# Notebook: a nanobody against a TIGR02444 family protein

Target, a TIGR02444 family protein from Aliidiomarina (possibly one domain of it): MAGTKRDSTSAAKRGLSYQTLWQAALQIYQEPGMQARLIAAQDNAGDNVNLALLQIYLQRQGNALSEAQFSQLAASLQPFSAQHTGQLRKLRRELLASEALDEKSRQQLKEHLLAAELTLEAVEQRLLVDLYNQL

Starting nanobody, with both chains numbered sequentially: QVQLVESGGGLVQAGGSLRLSCVVSGSAFLDGQMGWYRQAPGKQRELVAAIDEEGGGFYVDSVKGRFTISKDNAKKTVYLQMNSLKPEDTADYFCNLIFGPGSGYNVWGQGTQVTVSS

This is the structural model for those sequences.
């Protein structure tokens, strides 16, 4: 009996799918007040919204990331997010606020820029899933 | 400015069917992710079905096999086909358009009421 009790200090093999993250993130994000909190944390502190959503999902499962694991995932995502997704988002917000644009151009740019940003964010979600599963 | 207008709600007996429509106006913009949510009296709004930018549909367990989400890009319309309706499906149904969590772009319709009588 004694020799078989020390197992399980290693985590069960992680098997998060992109689909699971996407569905959970969508449900959590749309909860009252959640968007405002997450966007404020992104804008004021540079937090990654999708990592925050993953942590909330895991906390509700009783499997929260440790501080070290969370920091590791954040650091791994940060180069892609800061250099690509974040730059496109900044451009979108600044450009679409410009008085130089007529309404036709504003609408066309909005459509293209939001679609491109969505693609980059989906790449980030897939990267996050891969990084999480490799912890 | 993009607007979402739901229609097709109403009163139906249990076991019946309804088809909800959500028309996107003010844009040719169906490259985002769209979804149907519902809110029963005294409850929080909950996801029912979502369709991604590539047309892949997802459903919560309580509606799988009974509900189908689809879109018609030419009509700028997203549909929710609801079959085998149950009294617990009674709610206000809302259409939603979102472009990922980080964008902050999140638009809601005003809703359409579905009432399922036993």
């Amino acid at each position: 009996m004694a020799g078989t009790k020390r197992d399980s200090t290693s985590a069960a093999k992680r098997g998060l799918s992109y689909q699971t993250l996407w569905q959970a993130a969508l449900q959590i994000y749309q909860e009252p007040g959640m968007q405002a909190r997450l966007i404020a944390a992104q804008d004021n502190a540079g937090d990654n919204v999708n990592l925050a959503l993953l942590q909330i999902y895991l906390q509700r499962q009783g499997n929260a990331l440790s501080e070290a694991q969370f920091s590791q995932l954040a650091a791994s995502l940060q180069p892609f997010s800061a250099q690509h997704t974040g730059q496109l988002r900044k451009l979108r917000r600044e450009l679409l606020a410009s008085e130089a644009l007529d309404e036709k151009s504003r609408q066309q740019l909005k459509e293209h820029l939001l679609a491109a940003e969505l693609t980059l964010e989906a790449v980030e979600q897939r990267l996050l899933v891969d990084l999480y599963n490799q912890l | 400015q993009v607007q979402l207008v739901e229609s097709g709600g109403g009163l139906v007996q249990a076991g019946g069917s309804l088809r909800l429509s959500c028309v996107v106006s003010g844009s040719a913009f169906l490259d985002g992710q769209m979804g149907w949510y519902r809110q029963a009296p005294g409850k929080q709004r909950e996801l029912v079905a979502a369709i991604d930018e590539e047309g892949g549909g997802f459903y919560v367990d309580s509606v799988k096999g009974r509900f189908t989400i689809s879109k018609d890009n030419a009509k700028k319309t997203v549909y929710l086909q609801m079959n085998s309706l149950k009294p617990e499906d009674t709610a206000d149904y809302f259409c939603n358009l979102i472009f990922g969590p980080g964008s902050g772009y999140n638009v809601w319709g005003q809703g359409t009421q579905v009432t399922v009588s036993s």

Structures and binding outcomes alike are computed, the outcomes from a model's scoring of the interface, and nothing here has been measured.

## 1. Ser27→Arg

The first change, Ser27→Arg, is in CDR1. When it is modelled, the complex with the target is predicted to be destabilized, plainly though not drastically, so the starting design remains the incumbent. Ser27 hydrogen-bonds to target Glu111. Arg27 keeps a hydrogen bond there, but through its backbone, while its side chain lies against the same glutamate. Opposite charges should suit each other, so the contacts don't explain this result.

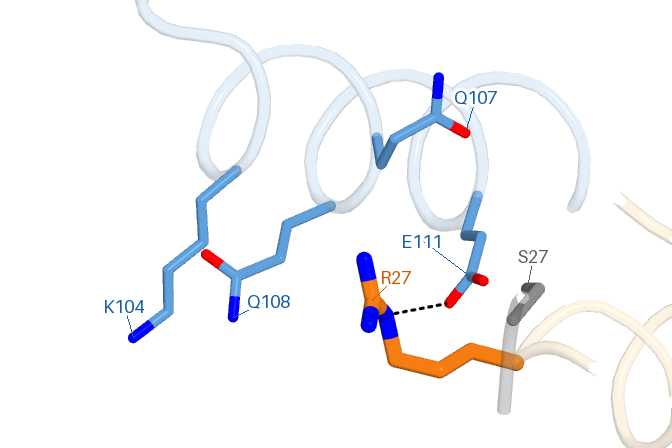
Close-up of Ser27→Arg, with the old side chain in gray, the new one in orange and target residues Lys104, Gln107, Gln108 and Glu111 in blue. Dashes in these pictures mark polar contacts in a single prediction; the description keeps to bonds found in a majority of the models.

## 2. Ser103→Tyr

This design carries Ser103→Tyr, in CDR3. For this variant, predicted affinity relative to the incumbent falls sharply, and the change is dropped. Ser103 offers a backbone hydrogen bond to target Arg92. Tyr103 instead lies along target Leu114, Glu117 and Leu118 and hydrogen-bonds to Glu117, but the whole pose shifts. Binder Gln33, Asn96 and Ile98 lose contacts with target Leu118, Gln30 and Tyr29 respectively. Probably the large ring needs room that this spot lacks.

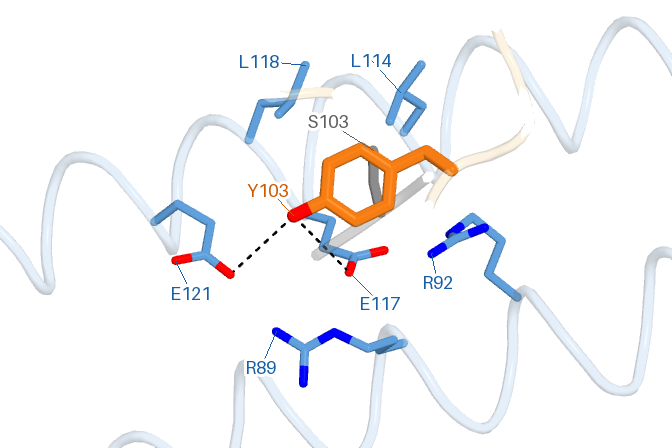
Close-up of Ser103→Tyr, the old binder laid onto the new pose, with target residues Arg89, Arg92, Leu114, Glu117, Leu118 and Glu121.

## 3. Asn96→Ser with Tyr105→Met

Two CDR3 changes come together: Asn96→Ser and Tyr105→Met. Modelled in complex with the target, the double variant is seemingly a much weaker binder, and the incumbent stands. Asn96 hydrogen-bonds to target Gln30; Ser96 holds no steady contact. Tyr105 lies against target Lys110 and Leu114; Met105 keeps only the leucine. Ser27 also loses its hydrogen bond to Glu111. The shorter Ser96 may simply not reach Gln30, but the two changes can't be judged separately.

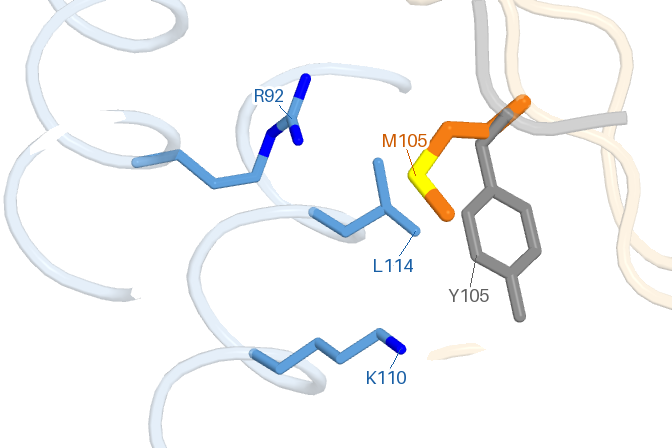
Close-up of Tyr105→Met, with target residues Arg92, Lys110 and Leu114.

## 4. Phe29→His with Asn106→Tyr

Phe29→His in CDR1 is paired with Asn106→Tyr in CDR3. When both are modelled, the complex is predicted to be strongly destabilized, and neither is kept. Phe29 lies against target Glu111, whereas His29 only grazes Ala115 and Thr119. Asn106 hydrogen-bonds to target Gln30 and Gln35. Tyr106 loses both bonds and rests on Leu26, Tyr29 and Gln30 instead. The pose shifts too. Losing a compact polar partner for two glutamines may contribute, though the pair hides each change's share.

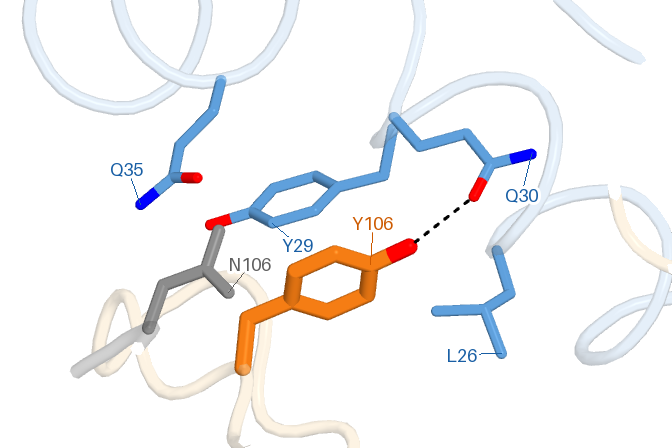
Close-up of Asn106→Tyr, with target residues Leu26, Tyr29, Gln30 and Gln35.

## 5. Phe58→Leu

Phe58→Leu is a single change in CDR2. For this variant, predicted affinity relative to the incumbent rises clearly, so Leu58 is carried forward in a new incumbent. Both side chains lie against target Trp22 and Gln23. Elsewhere, binder Tyr37 gains a hydrogen bond to the backbone of target Leu26, while Gln33 loses one to Trp22. Perhaps the smaller, still greasy leucine lets the neighbouring surfaces settle better, but the contacts alone don't settle the matter.

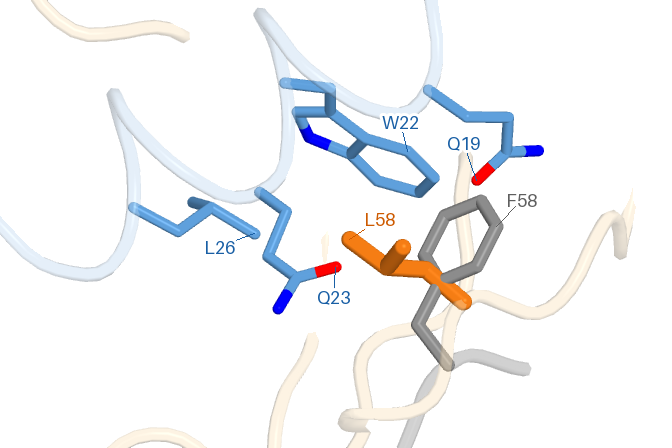
Close-up of Phe58→Leu, with target residues Gln19, Trp22, Gln23 and Leu26.

## 6. Gly32→Asn with Gly102→Phe

Two glycines are replaced: Gly32→Asn in CDR1 and Gly102→Phe in CDR3. Modelled with the target, this design is seemingly a far weaker binder, and the incumbent stays. Asn32 gains hydrogen bonds to target Thr119 and the backbone of Ala115. Gly102, however, gives up its backbone hydrogen bonds to target Gln42, Arg89 and Glu121, and Phe102 lies on Ile39 and Val49 instead. The pose shifts. The bulky ring probably can't sit where the glycine did, though Asn32 may also play a part.

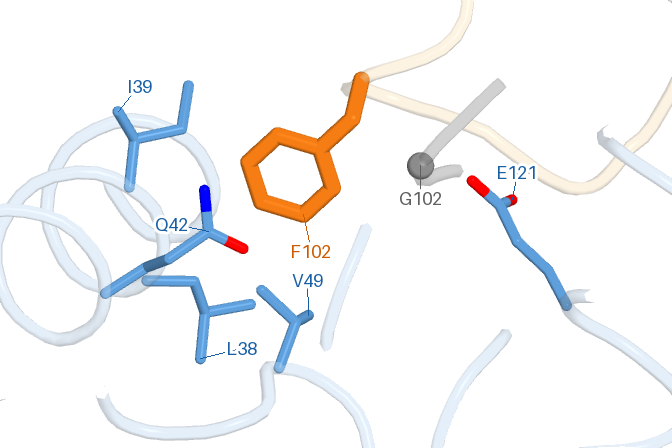
Close-up of Gly102→Phe, the old binder laid onto the new pose, with target residues Leu38, Ile39, Gln42, Val49 and Glu121.

## 7. Gly104→Ala

Gly104→Ala adds a single methyl group in CDR3. When it is modelled, the complex is predicted to be strongly destabilized, and the glycine stays. Position 104 keeps its backbone hydrogen bond to target Gln35, and Ala104 also touches Ile39. The losses fall elsewhere: binder Asn96 no longer hydrogen-bonds to Gln30, Glu53 leaves Leu118 and Phe99 leaves Ala115. Even a methyl may be too much here, its cost spreading to neighbouring contacts.

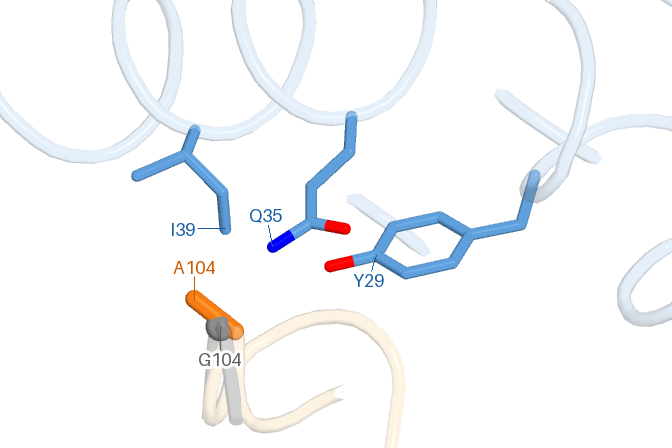
Close-up of Gly104→Ala, with target residues Tyr29, Gln35 and Ile39.

## 8. Gly56→Ile with Ile98→Met

Gly56→Ile in CDR2 is joined by Ile98→Met in CDR3. For this double variant, predicted affinity relative to the incumbent rises clearly, and both changes are carried forward. Position 56 makes only marginal contact with target Trp22 before and after. Ile98 just grazes Leu26 and Gln30, while Met98 settles against Leu26 and Tyr29. A longer hydrophobic side chain plausibly suits that greasy patch, yet the changes were not separated. The gain comes despite Gln33 and Ala50 losing their contact with Trp22.

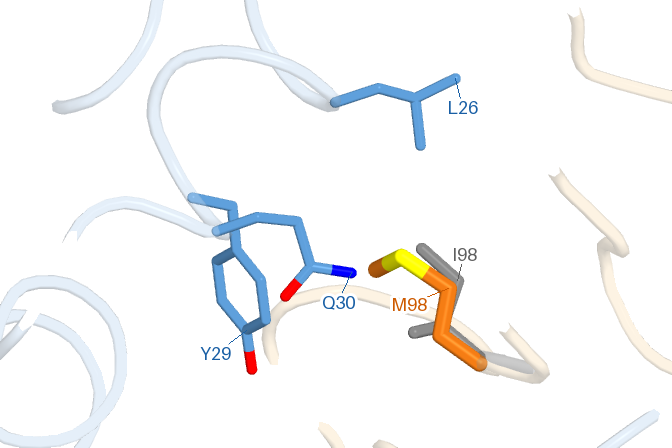
Close-up of Ile98→Met, with target residues Leu26, Tyr29 and Gln30.

## 9. Asp31→Thr with Glu53→Asp

This design combines Asp31→Thr in CDR1 with Glu53→Asp in CDR2. Modelled with the target, it is seemingly no different as a binder, and the incumbent is retained. Asp31 sits at the margin, near target Ala115 and Leu118; Thr31 is equally marginal, near Glu111 and Ala115. Glu53 lies against Leu118, and the shorter Asp53 only skims it and Ala115. Neither side chain seems to carry much of the predicted binding, unless two effects cancel.

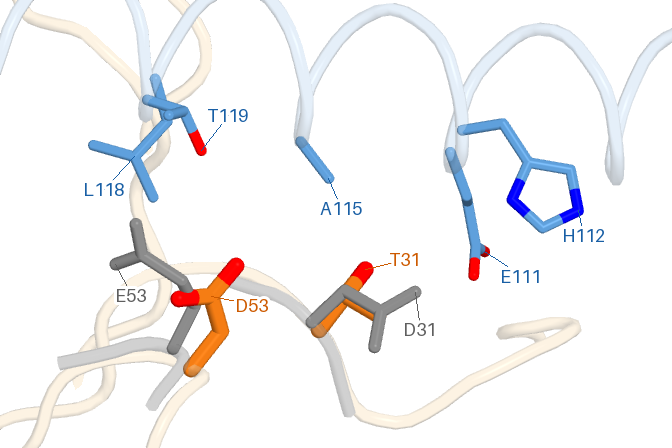
Close-up of Asp31→Thr and Glu53→Asp, with target residues Glu111, His112, Ala115, Leu118 and Thr119.

## 10. Ser103→Leu with Asn106→Val

Two polar CDR3 residues become hydrophobic: Ser103→Leu and Asn106→Val. When they are modelled, the complex is predicted to be strongly destabilized, and both are dropped. Ser103 is only loosely surrounded by target residues; Leu103 presses against Glu117 and Leu118. Asn106 loses its hydrogen bonds to Gln30 and Gln35, and Val106 rests on Tyr29. Valine's side chain can't hydrogen-bond, which likely leaves the glutamines unsatisfied, but the pair doesn't show how the loss divides.

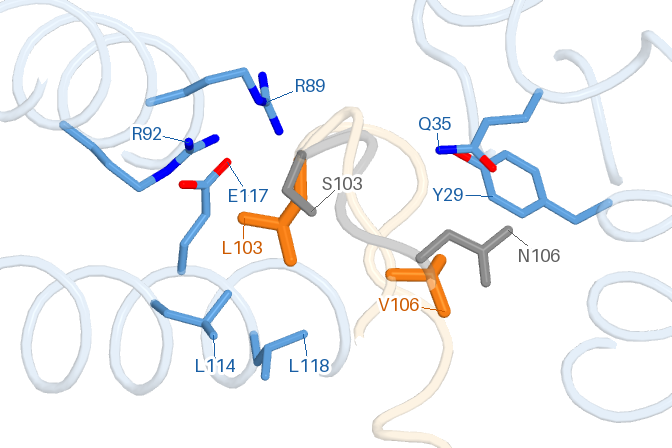
Close-up of Ser103→Leu and Asn106→Val, with target residues Tyr29, Gln35, Arg89, Arg92, Leu114, Glu117 and Leu118.

## 11. Asp52→Asn

Asp52→Asn, in CDR2, removes a negative charge and keeps nearly the same size. For this variant, predicted affinity stays level with the incumbent, which is kept. Both side chains lie against target Trp22. The one contact lost is remote, between binder Phe29 and target His112. The aspartate's charge therefore appears to matter little beside this tryptophan.

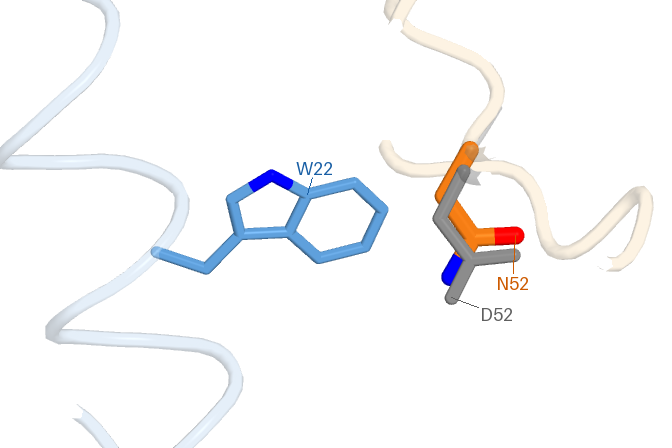
Close-up of Asp52→Asn, with target residue Trp22.

## 12. Gly26→Leu with Leu58→Tyr

Gly26→Leu in CDR1 comes with Leu58→Tyr in CDR2. Modelled with the target, this design is seemingly a far weaker binder, and the incumbent holds. Tyr58 still covers target Trp22 and Gln23 and adds Gln19. Binder Leu26 lies against Glu111, where Gly26 had only marginal contact. Meanwhile Ser27 and Ala28 both lose hydrogen bonds to Glu111, and Phe29 leaves His112. Bulk at position 26 may disturb the neighbouring loop, but Tyr58 can't be cleared of blame.

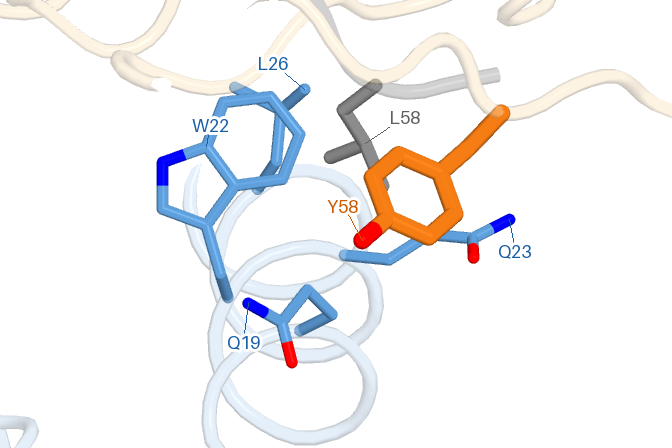
Close-up of Leu58→Tyr, with target residues Gln19, Trp22, Gln23 and Leu26.

## 13. Gly100→Leu

Gly100→Leu is a lone change in CDR3. When it is modelled, the complex is predicted to be strongly destabilized, and the glycine is kept. Gly100 merely skirts target Leu118 and Glu121. Leu100 gains contact with Leu114, Glu117 and Leu118, but three others disappear: binder Phe29 with His112, Glu53 with Leu118 and Met98 with Tyr29. The new side chain probably crowds the loop, so the added greasy contact doesn't pay for itself.

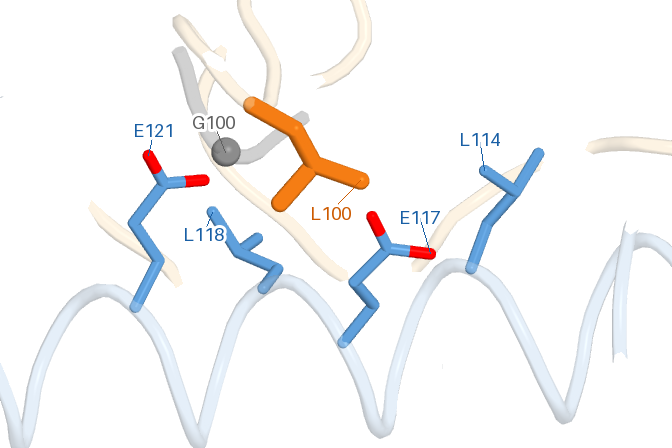
Close-up of Gly100→Leu, with target residues Leu114, Glu117, Leu118 and Glu121.

## 14. Asn106→Arg

Asn106→Arg tests this CDR3 position alone. For this variant, predicted affinity relative to the incumbent falls sharply, and the asparagine stays. Its hydrogen bonds to target Gln30 and Gln35 vanish, and Arg106 lies against Tyr29. Ser27 also loses its hydrogen bond to Glu111. Arginine is polar too, so polarity alone is evidently not enough; its length and charge probably suit the spot poorly.

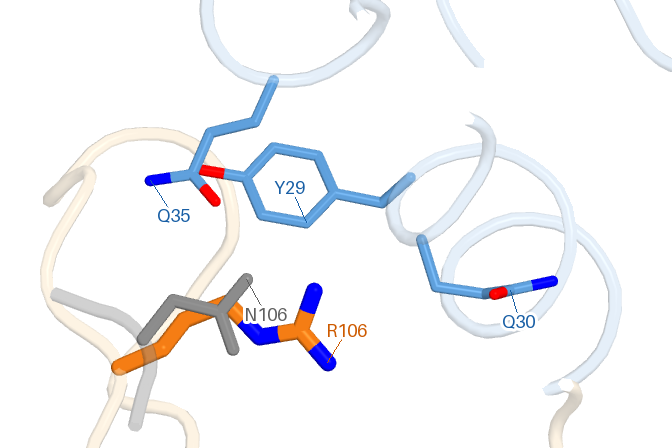
Close-up of Asn106→Arg, with target residues Tyr29, Gln30 and Gln35.

## 15. Gly102→Leu

Gly102→Leu stands alone, again in CDR3. Modelled with the target, this design is seemingly a far weaker binder, so the incumbent is unchanged. Leu102 lies against target Gln42, Val49, Arg89 and Glu121, yet the glycine's backbone hydrogen bonds to Gln42, Arg89 and Glu121 are gone. A side chain here probably keeps the backbone from coming close enough, and the new contacts don't make up for it.

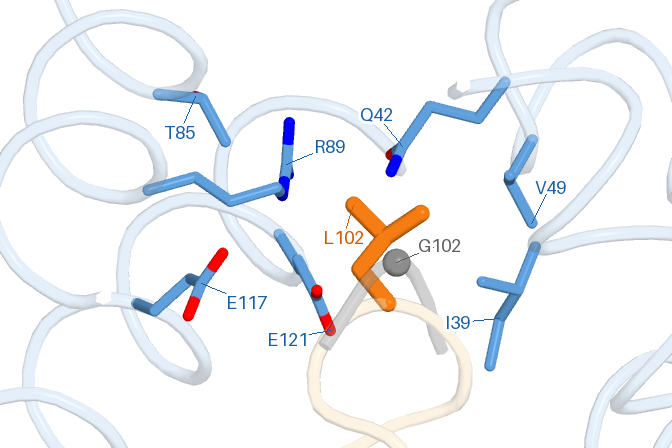
Close-up of Gly102→Leu, with target residues Ile39, Gln42, Val49, Thr85, Arg89, Glu117 and Glu121.

## 16. Ala28→Val with Pro101→Phe

Ala28→Val in CDR1 is paired with Pro101→Phe in CDR3. When both are modelled, the complex is predicted to be clearly stabilized, and both join the incumbent. Val28 keeps the backbone hydrogen bond to target Glu111 and touches Gln108 and Glu111. Pro101 lies against Tyr29, Leu53 and Glu121; Phe101 reaches Trp22, Ala25, Leu26, Tyr29 and Leu53, with backbone hydrogen bonds to Tyr29 and Glu121. A large aromatic plausibly suits this hydrophobic patch, though Val28 may share the credit. Ser27 loses its hydrogen bond to Glu111 without spoiling the gain.

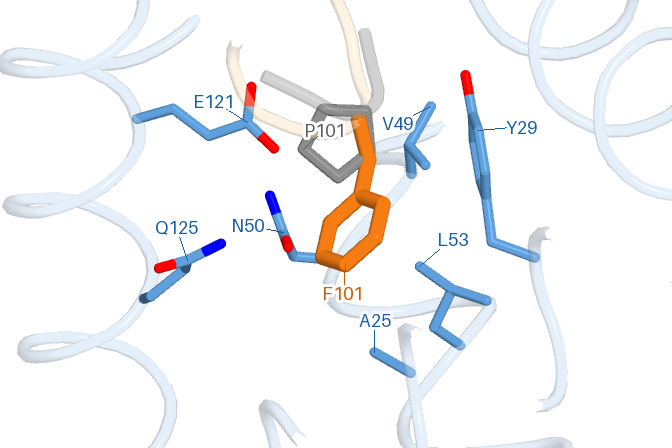
Close-up of Pro101→Phe, with target residues Ala25, Tyr29, Val49, Asn50, Leu53, Glu121 and Gln125.

## 17. Ala50→Leu with Met98→Ala

Ala50→Leu in CDR2 accompanies Met98→Ala in CDR3. For this double variant, predicted affinity relative to the incumbent falls sharply, and both are dropped. Ala50 touches target Trp22; Leu50 turns to Gln23 and Leu26. Met98 lies on Tyr29, while Ala98 only brushes Trp22 and Leu26. Val28 and Phe29 also lose backbone hydrogen bonds to Glu111. Alanine is probably too short to fill methionine's place, but Leu50 could be equally costly.

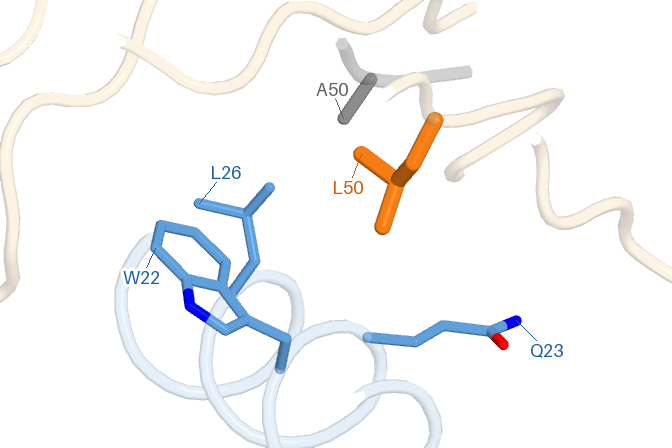
Close-up of Ala50→Leu, with target residues Trp22, Gln23 and Leu26.

## 18. Gly100→His with Tyr105→Leu

Gly100→His and Tyr105→Leu are both in CDR3. Modelled with the target, this design is seemingly a far weaker binder, and the incumbent stays. His100 hydrogen-bonds to target Glu117 and touches Leu118 and Glu121. Leu105 only skims Gln35 and Leu114, losing the tyrosine's hold on Lys110. Gly102 also drops its backbone hydrogen bond to Arg89. Bulk at position 100 may again crowd the loop, but the loss of the tyrosine is a confounding factor.

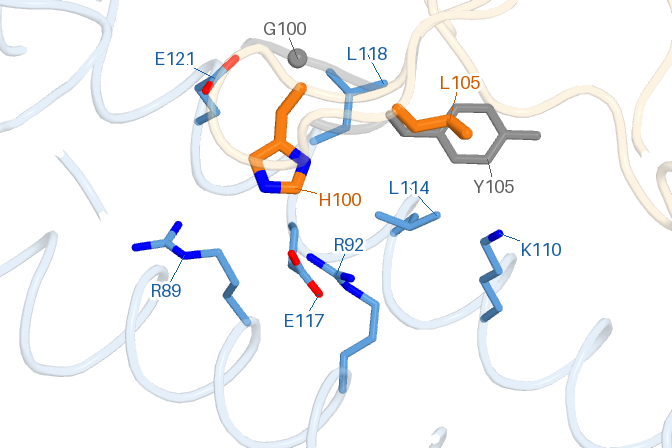
Close-up of Gly100→His and Tyr105→Leu, with target residues Arg89, Arg92, Lys110, Leu114, Glu117, Leu118 and Glu121.

## The overall best design

The last incumbent is the overall best. It carries Ala28→Val, Gly56→Ile, Phe58→Leu, Ile98→Met and Pro101→Phe, and is predicted to bind far better than the starting design.

Final sequence: QVQLVESGGGLVQAGGSLRLSCVVSGSVFLDGQMGWYRQAPGKQRELVAAIDEEGIGLYVDSVKGRFTISKDNAKKTVYLQMNSLKPEDTADYFCNLMFGFGSGYNVWGQGTQVTVSS

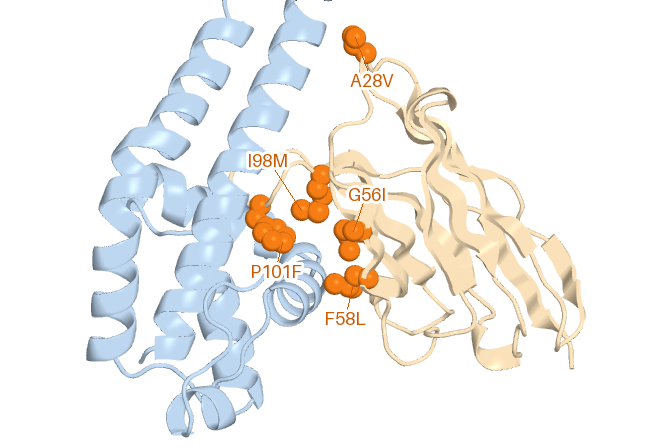
The whole final complex, target in pale blue and binder in pale orange, with the side chains that differ from the start as orange spheres.

## What this target wants from a binder

The predictions favor a compact CDR3 with hydrophobic side chains at selected points. Glycine is preferred at 100, 102 and 104: leucine at 100 or 102, and even alanine at 104, each costs much predicted binding alone. Ser103 also wants to stay small, since tyrosine alone fares far worse. Gly102 matters for its backbone hydrogen bonds to target Gln42, Arg89 and Glu121.

Asn106 should remain. Arginine alone fails badly in the predictions, and tyrosine and valine fare no better in paired changes; all three lose the hydrogen bonds to target Gln30 and Gln35.

Around target Trp22, Leu26, Tyr29 and Leu53, the predictions favor hydrophobic side chains of fitting size. Leu58 improves on phenylalanine by itself. Met98 and Phe101 look helpful, but each arrived with a partner. Tyr105, against target Lys110 and Leu114, seems worth keeping, as does a small Ala50, though neither was tested alone.

In CDR1, the backbone hydrogen bonds of Val28 and Phe29 to target Glu111 look worth preserving. Arginine at 27 is disfavored despite that glutamate's charge. Asp52 tolerates asparagine, and Asp31 and Glu53 tolerate their joint replacement, so these positions offer freedom more than predicted gain. Above all, avoid adding bulk to the tight CDR3 loop merely to collect contacts: several such designs gain them and are still predicted to bind far worse.